Biochemist: Which surface of the target does this nanobody cover? The target is a pyridoxamine 5'-phosphate oxidase N-terminal domain-containing protein from Oxalobacteraceae.

Its sequence: MDFNFPDDGRIADFETLEQLFGKPVLTARQESDRLHARFRDFVEGAPFMILATTGANGLDASAKGDAGGFVRVLDDKTLLIPERGGNGRNDSVRNIVGDPRVALTFLIPGNNDLLRVNGRAFVSVAPDLLEQFDRLPRCVIVVSVDEVFSQCSRAVEQSKLWASNC

The starting nanobody: QVQLQESGGGLVQPGGSLRLSCAASGSISDFLLMGWYRQPPGKQREWVATISRDDRTKYADSVKGRFAISRDNAKNTVYLQMNDLKPEDTAVYYCNALDPFLDSWGQGTQVTVSS

Modelled complex:
């Protein structure tokens, strides 16, 4: 196999990238276009997630956390994330107003599995949405679910993320 | 825009029951949420119950165990079964529907619980 890499070492096209890694091999992934019951249980049990957004300010990845069940599964295509104001910058909600694309990663302490959700979101103060939470949020991020992935994460395992002495 | 019309209100004695209906002018199967709100005399409108399109329900603490929300997509209708009614339940009851972006509200139906 002849590798023809650029002189500056930058990989800037898929042909060059595939010389290094080969073409993507897609086997059956644990992939769904909706939140089946076990995925709903994972989301509702997770006390922590990363919310990724993009917009005029660039990319953002923000930690969100509270006691388990802080993200509500409204139905198998819809998540509700409460926004209570955190850092005063409101990067996630500002990004979503300009670009609805979101990615979520849910983590449960002690569990090496991750749940990832890709979708499109909007921000709302509709009373129906606010009342889905026992402690009312300032607004609700409403996520339409496009893709769901469950995976055992070697990164979580190898990093010993859940070890008692960090 | 969907039009919502409530019916089934009236005068009832404490401990009695009423069933409210909310008829929609179009399909309700894709609405994100439907629900009931009420406005007691001289007070602000308050939430009573909601139902999602997967039939998941949530209730205000004041009505939990006494009220039941349900829906019939074939009839484009949402119901509120109200049991063990108390004078505090006296209010105008409003039906509400949320498509992802827009709330639609009915005109309201009066419920009066009086001895």
């Amino acid at each position: 196999m002849d590798f023809n890499f650029p002189d500056d070492g930058r990989i800037a096209d898929f042909e060059t990238l595939e010389q290094l890694f080969g073409k993507p091999v897609l086997t059956a992934r644990q992939e769904s276009d909706r939140l089946h019951a076990r995925f709903r249980d994972f989301v509702e049990g997770a006390p922590f997630m990363i919310l990724a957004t993009t917009g005029a300010n660039g990319l953002d990845a923000s930690a969100k956390g509270d006691a388990g069940g802080f993200v509500r599964v409204l139905d198998d295509k819809t998540l509700l994330i409460p926004e209570r104001g955190g850092n005063g910058r409101n990067d996630s909600v500002r990004n979503i107003v300009g670009d609805p694309r979101v990615a979520l990663t849910f983590l449960i302490p002690g569990n090496n599995d991750l749940l990832r959700v890709n979708g499109r979101a909007f921000v709302s103060v509709a009373p129906d949405l606010l009342e889905q939470f026992d402690r009312l949020p300032r607004c609700v991020i409403v996520v339409s679910v496009d893709e769901v992935f469950s995976q055992c994460s070697r990164a979580v395992e190898q990093s010993k993320l859940w070890a008692s002495n960090c | 825009q969907v039009q919502l019309q409530e019916s089934g209100g009236g005068l009832v004695q404490p401990g009695g029951s009423l069933r409210l209906s909310c008829a929609a002018s179009g399909s309700i199967s894709d609405f994100l949420l439907m629900g009931w709100y009420r406005q007691p005399p001289g007070k602000q409108r308050e939430w009573v119950a909601t139902i999602s399109r997967d039939d998941r329900t949530k209730y205000a603490d004041s009505v939990k165990g006494r009220f039941a929300i349900s829906r019939d997509n074939a009839k484009n209708t949402v119901y509120l079964q109200m049991n063990d009614l108390k004078p505090e339940d006296t209010a105008v009851y409003y039906c509400n529907a949320l498509d992802p972006f827009l709330d639609s509200w009915g005109q309201g139906t009066q419920v009066t619980v009086s001895s």

Structural biologist: It covers the strand and turn from R72 to T78, the helix and flanking residues from A126 to D134, and nearby R40, E44 and F122. The patch mixes exposed hydrophobic side chains with many acidic ones. Nanobody numbering is sequential along the chain. All structures and outcomes here are predicted, and none is measured.

Biochemist: What happens when the binder takes T50S and F101H together?

Structural biologist: In CDR2, T50 only grazes target Q132, while F101 in CDR3 rests on target F122. The mutant comes out ahead in the prediction and becomes the template. S50 hydrogen-bonds to Q132, H101 has no steady contact, and binder L98 now reaches D128. The new bond may outweigh the lost aromatic packing, but neither swap can be credited alone.

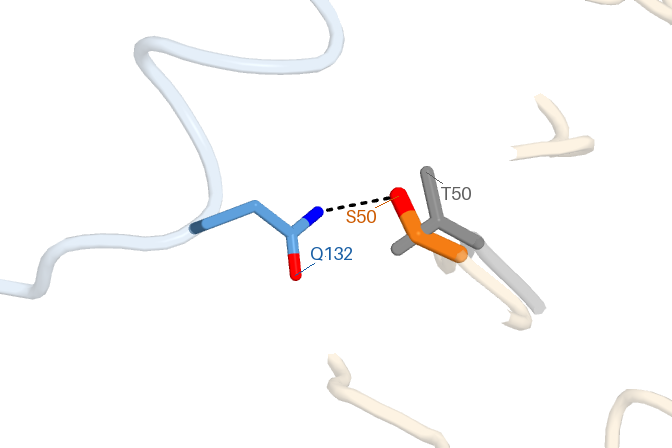
T50S beside target Q132, with the old side chain gray, the new one orange and target residues blue. The close-ups each come from a single predicted structure, whose polar contacts are dashed; a bond that most other predictions lack is treated as absent in the text.

Biochemist: What about N96R in CDR3?

Structural biologist: N96 just brushes target D128. The swap is inferior by the score, so the template stays. R96 packs against D128 and forms a salt bridge, but hydrogen bonds disappear from binder Y37 to D128, S50 to Q132, and D54 to the D76 backbone. In this setting, fitting the arginine seems to cost more than it returns.

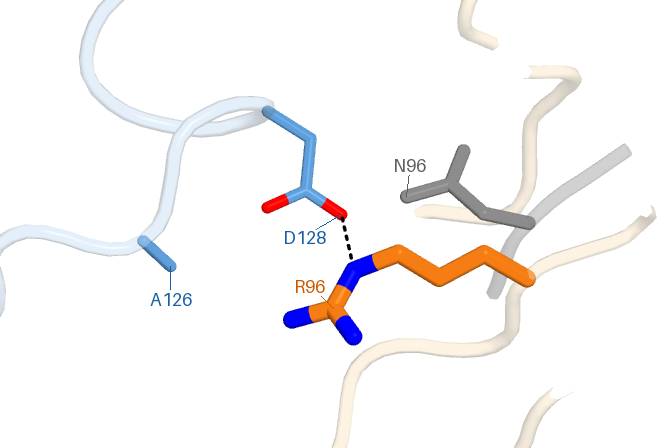
N96R with target A126 and D128.

Biochemist: And L98F, in the same loop?

Structural biologist: L98 lies against target D128 and L129. Phenylalanine is predicted to stabilize the complex, and this mutant is the new template. F98 keeps those contacts and adds A126, probably because its broad ring covers the start of the helix more fully. Binder K58 gains packing on F133 but loses its hydrogen bond to the E131 backbone, while L33 leaves L129 and Y37 leaves P127.

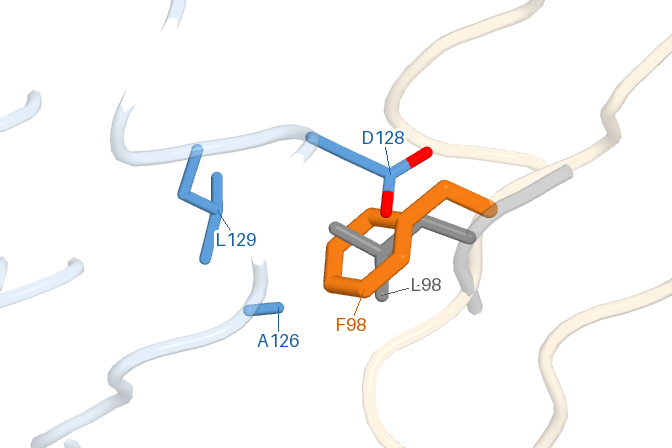
L98F with target A126, D128 and L129.

Biochemist: How does L32T fare with S50D?

Structural biologist: L32 in CDR1 lightly touches target L74, T78 and V142, and S50 has its bond to Q132. The pair falls far behind in the prediction, with no reliable binding arrangement. Aspartate may be unwelcome near the acidic helix, though the loss of leucine could also matter.

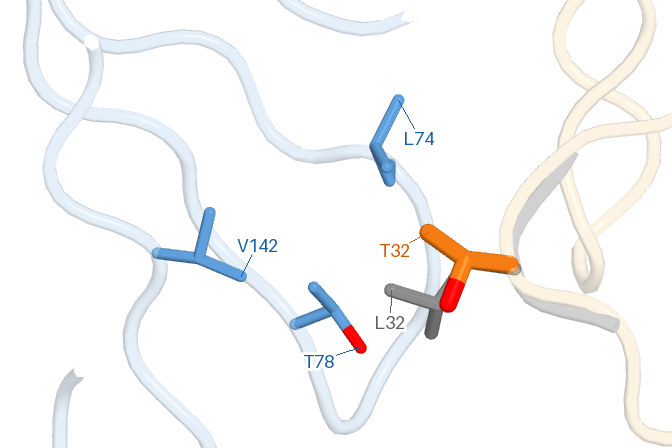
L32T laid onto the template's pose, with target L74, T78 and V142.

Biochemist: What do D54H and R56V do in CDR2?

Structural biologist: D54 forms a salt bridge with target R40, packs on D75 and hydrogen-bonds to the backbone of D76, close to that residue's like charge. R56, itself near R40, pairs with E44 and bonds to the V73 backbone. Together the swaps are predicted to destabilize the complex severely, and the nanobody cannot be placed with confidence. Removing both charged partners plausibly undoes this polar network, but the pair doesn't apportion blame.

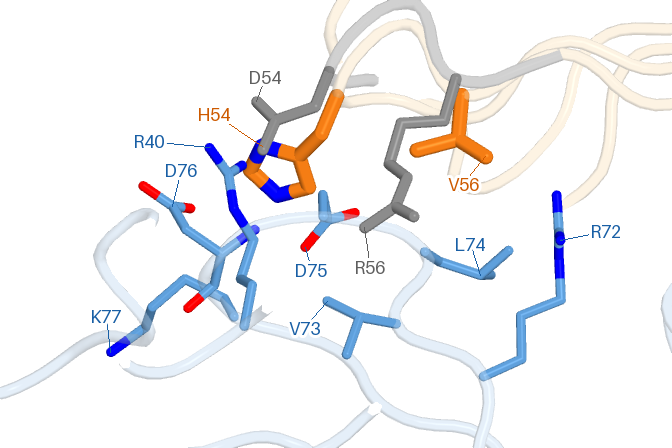
R56V and D54H overlaid on the template's pose, with target R40 and R72 through K77.

Biochemist: Suppose R53Y is combined with N96G?

Structural biologist: R53 in CDR2 lies against target D75, makes a salt bridge with it and hydrogen-bonds to T78. N96 has only its faint contact with D128. This mutant is far inferior by the score and has no trustworthy pose. Tyrosine cannot supply the positive charge, and glycine might loosen CDR3, so either could contribute.

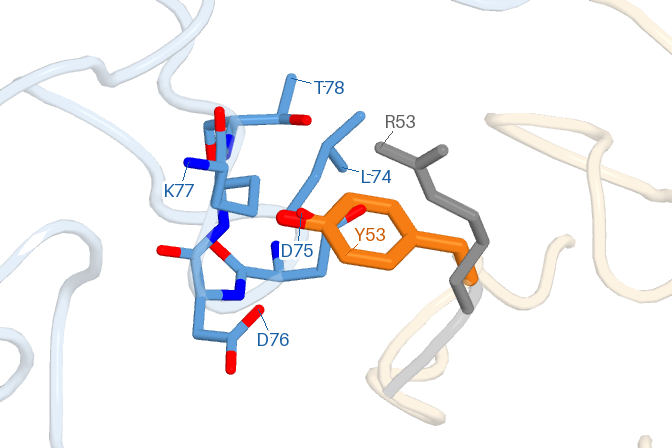
R53Y placed on the template's pose, with target L74 through T78.

Biochemist: And R53L by itself?

Structural biologist: That replaces the same partner of D75 and T78. It comes out far behind, again without a dependable predicted pose. Leucine offers neither a charge nor a hydrogen-bonding side chain. Taken with the tyrosine mutant, this suggests that bulk cannot stand in for arginine's polar tip.

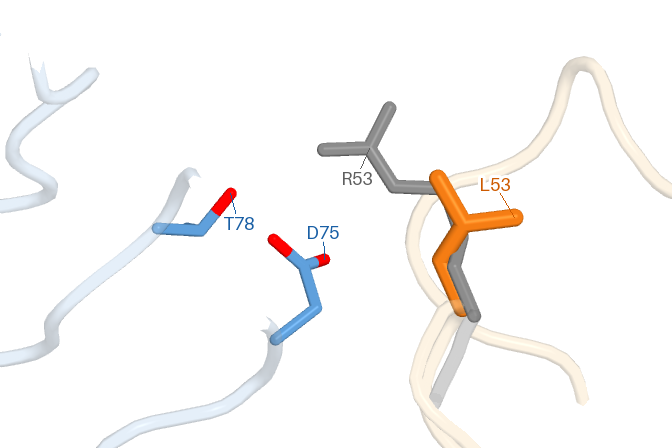
R53L laid onto the template's pose, with target D75 and T78.

Biochemist: What does L33I do in CDR1?

Structural biologist: L33 sits between strand and helix, touching target L74, D128 and Q132. The swap is predicted to destabilize the complex greatly. I33 touches the same residues, so the contacts don't explain it. Branching closer to the backbone may fit poorly, but that is a guess.

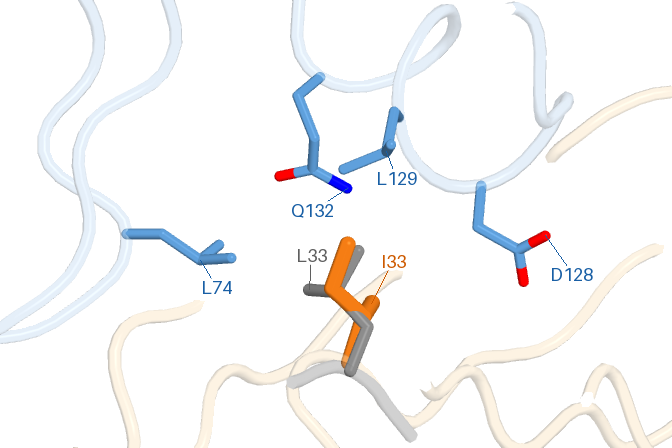
L33I among target L74, D128, L129 and Q132.

Biochemist: How about S52R in CDR2?

Structural biologist: S52 nestles against target L74 and hydrogen-bonds to its backbone. By the score, arginine is far inferior, and no convincing pose emerges. Serine approaches the strand so closely that a long side chain probably has no room, even with acidic D75 nearby.

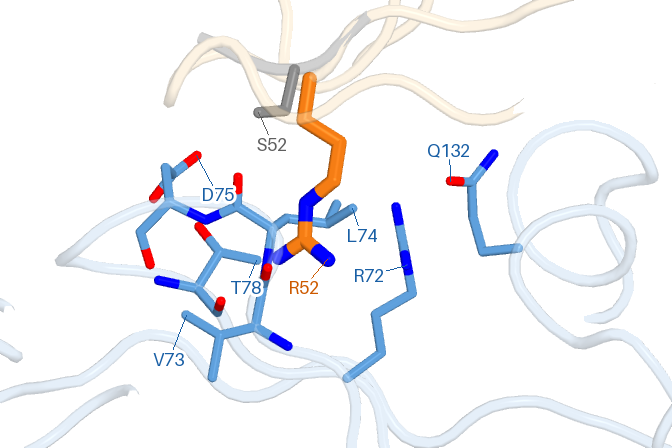
S52R overlaid on the template's pose, with target R72 through D75, T78 and Q132.

Biochemist: What comes of F98A?

Structural biologist: F98 covers target A126, D128 and L129. Alanine lands far behind in the prediction, leaving the binding arrangement uncertain. A methyl group presumably cannot span that patch. The order of phenylalanine, then leucine, then alanine fits a preference for broad hydrophobic coverage.

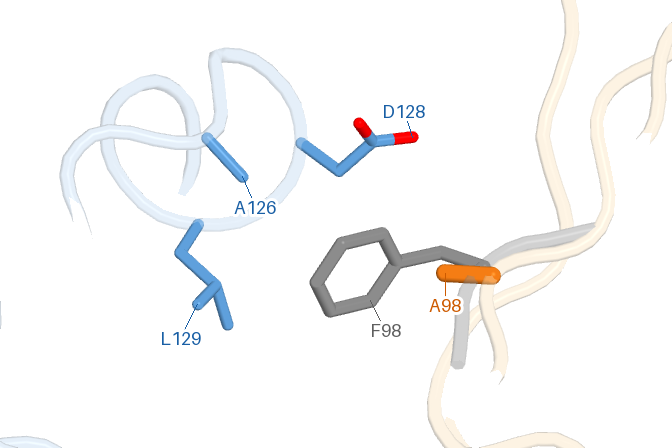
F98A placed on the template's pose, with target A126, D128 and L129.

Biochemist: And N96D with P100L, both in CDR3?

Structural biologist: N96 skims target D128, and P100 packs against F122. The mutant is predicted to destabilize the complex. D96 puts a negative charge beside D128, and L100 finds no lasting contact. Binder L33 also loses L74, and Y37 loses its bond to the D128 backbone, although D103 is no longer close to D128's like charge. Repulsion and lost packing are both plausible causes.

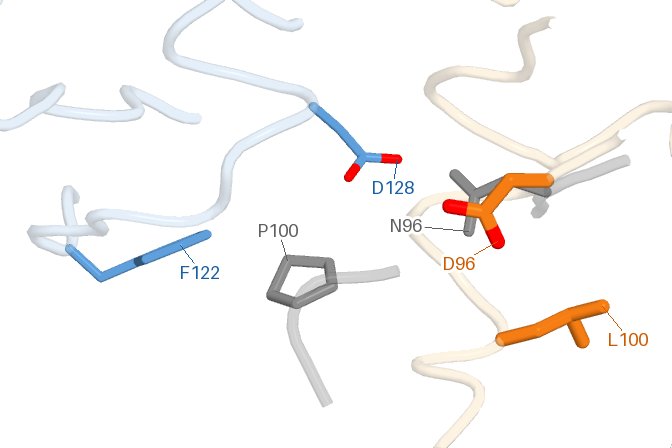
N96D and P100L with target F122 and D128.

Biochemist: Where does D54E land?

Structural biologist: D54 links target R40, D75 and the D76 backbone. Glutamate is much inferior by the score. It keeps the R40 salt bridge and packs on D75 and D76, still near the latter's charge. However, the backbone hydrogen bond goes, as does binder R53's bond to T78. The extra methylene apparently upsets a geometry that charge alone cannot preserve.

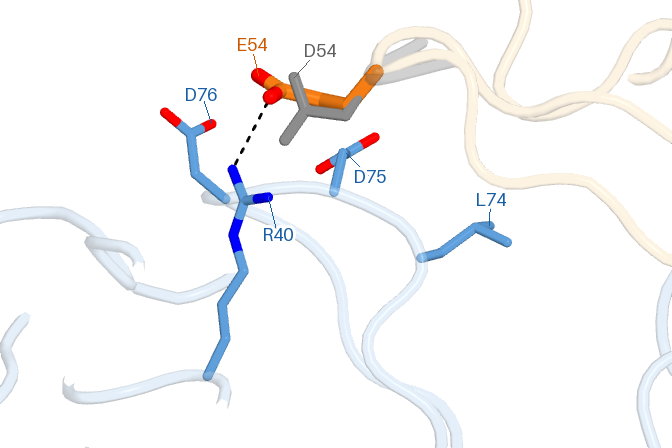
D54E with target R40, L74, D75 and D76.

Biochemist: What about S50W?

Structural biologist: S50 hydrogen-bonds to target Q132. With tryptophan the design comes out far behind, and the prediction settles on no credible pose. The large ring likely crowds the helix. A need for something small and uncharged would fit all the residues tried here.

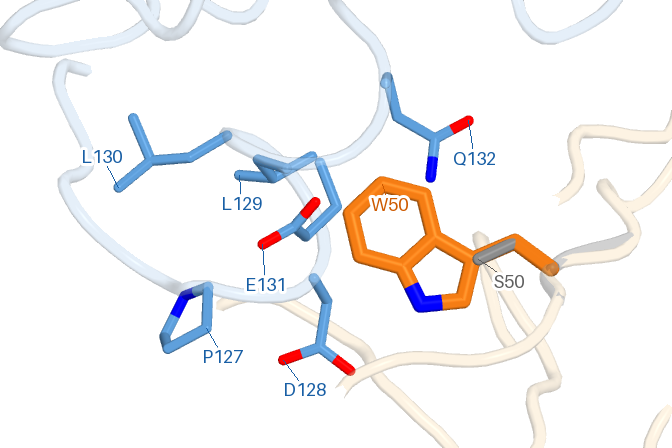
S50W laid onto the template's pose, with target P127 through Q132.

Biochemist: How do S52L and T57Y behave together in CDR2?

Structural biologist: S52 holds target L74 through packing and a backbone hydrogen bond, while T57 hardly reaches R72. The pair is predicted to destabilize the complex sharply, and its placement is unreliable. Leucine, like arginine, may be too large at 52, though tyrosine's share is unknown.

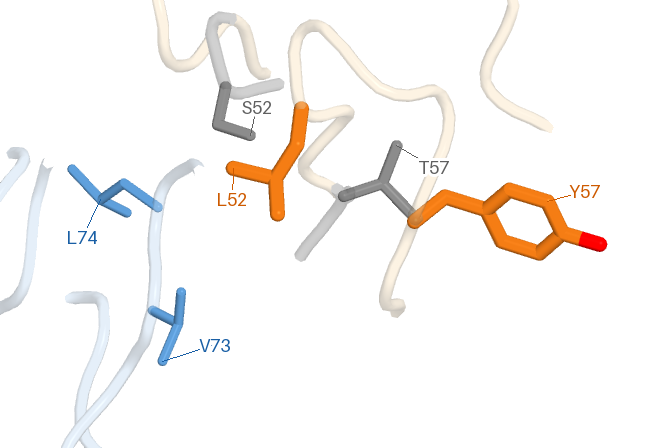
S52L and T57Y with target V73 and L74.

Biochemist: And D54H alone?

Structural biologist: The aspartate it replaces pairs with target R40 and grips the D75–D76 turn. The mutant is far inferior by the score, with no well-defined pose. So this swap is enough to account for the earlier result with R56V, whose own effect stays unknown. Together with glutamate, histidine suggests that the position needs both negative charge and a short reach.

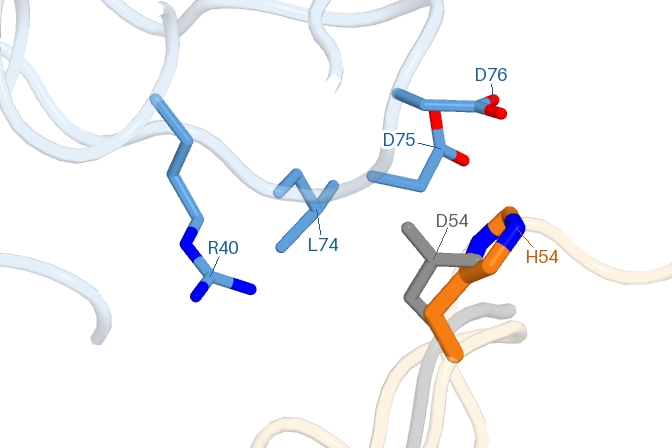
D54H with target R40, L74, D75 and D76.

Biochemist: What does N96R do on the current template?

Structural biologist: N96 still only grazes target D128. This time the swap comes out ahead in the prediction and is kept. R96 again packs on D128 and forms the salt bridge. Binder Y37 loses its bond to the D128 backbone, and D103 no longer sits close to that acid, but the hydrogen bonds lost in the earlier attempt survive. The two arginine mutants differ only at 98, so F98 may hold the interface in a way that accommodates R96.

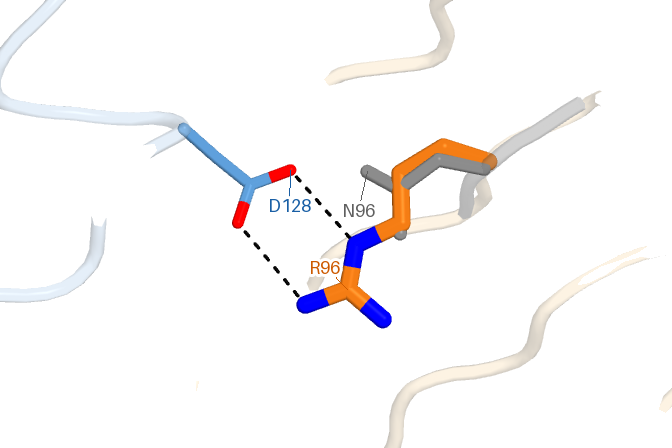
N96R beside target D128.

Biochemist: Which design is best overall?

Structural biologist: That last mutant, carrying T50S, N96R, L98F and F101H. It is far superior to the start by the score, and its interface is predicted with confidence.

Its sequence: QVQLQESGGGLVQPGGSLRLSCAASGSISDFLLMGWYRQPPGKQREWVASISRDDRTKYADSVKGRFAISRDNAKNTVYLQMNDLKPEDTAVYYCRAFDPHLDSWGQGTQVTVSS

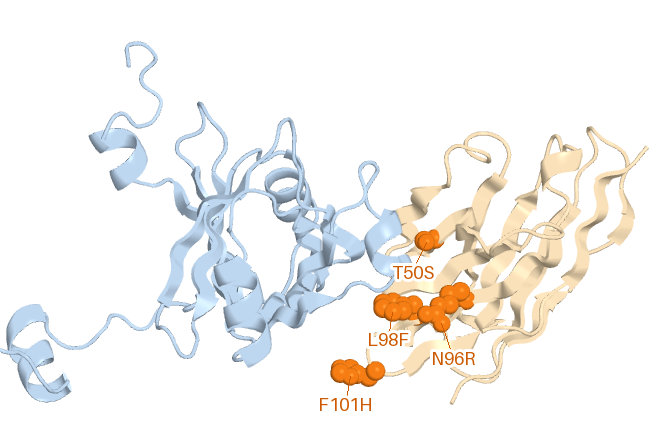
The final complex, with the target pale blue, the binder pale orange and side chains that differ from the start as orange spheres.

Biochemist: So what does this target want from a binder?

Structural biologist: Along the target's strand and turn, the predictions favor a closely fitted CDR2: small S52 against L74, positive R53 at D75 and T78, and short, negative D54 between R40 and the D76 backbone. Between strand and helix, they prefer leucine at binder position 33.

On the helix, they favor a broad hydrophobic ring at 98 over A126, D128 and L129, and a small hydroxyl side chain at 50 for Q132. Arginine at 96 suits D128, but is favored only with F98 present.

The modelled interface also uses binder Y37 on D128, W47 on E131, R56 on E44, K58 on D134 and P100 on F122, though none is tested alone. The predictions argue against bulk at 50 or 52, losing the charge at 53 or 54, shrinking 98 and, less certainly, adding acids beside the helix. Even swaps as mild as L33I and D54E are strongly disfavored, so exact shape appears to matter as well as chemistry.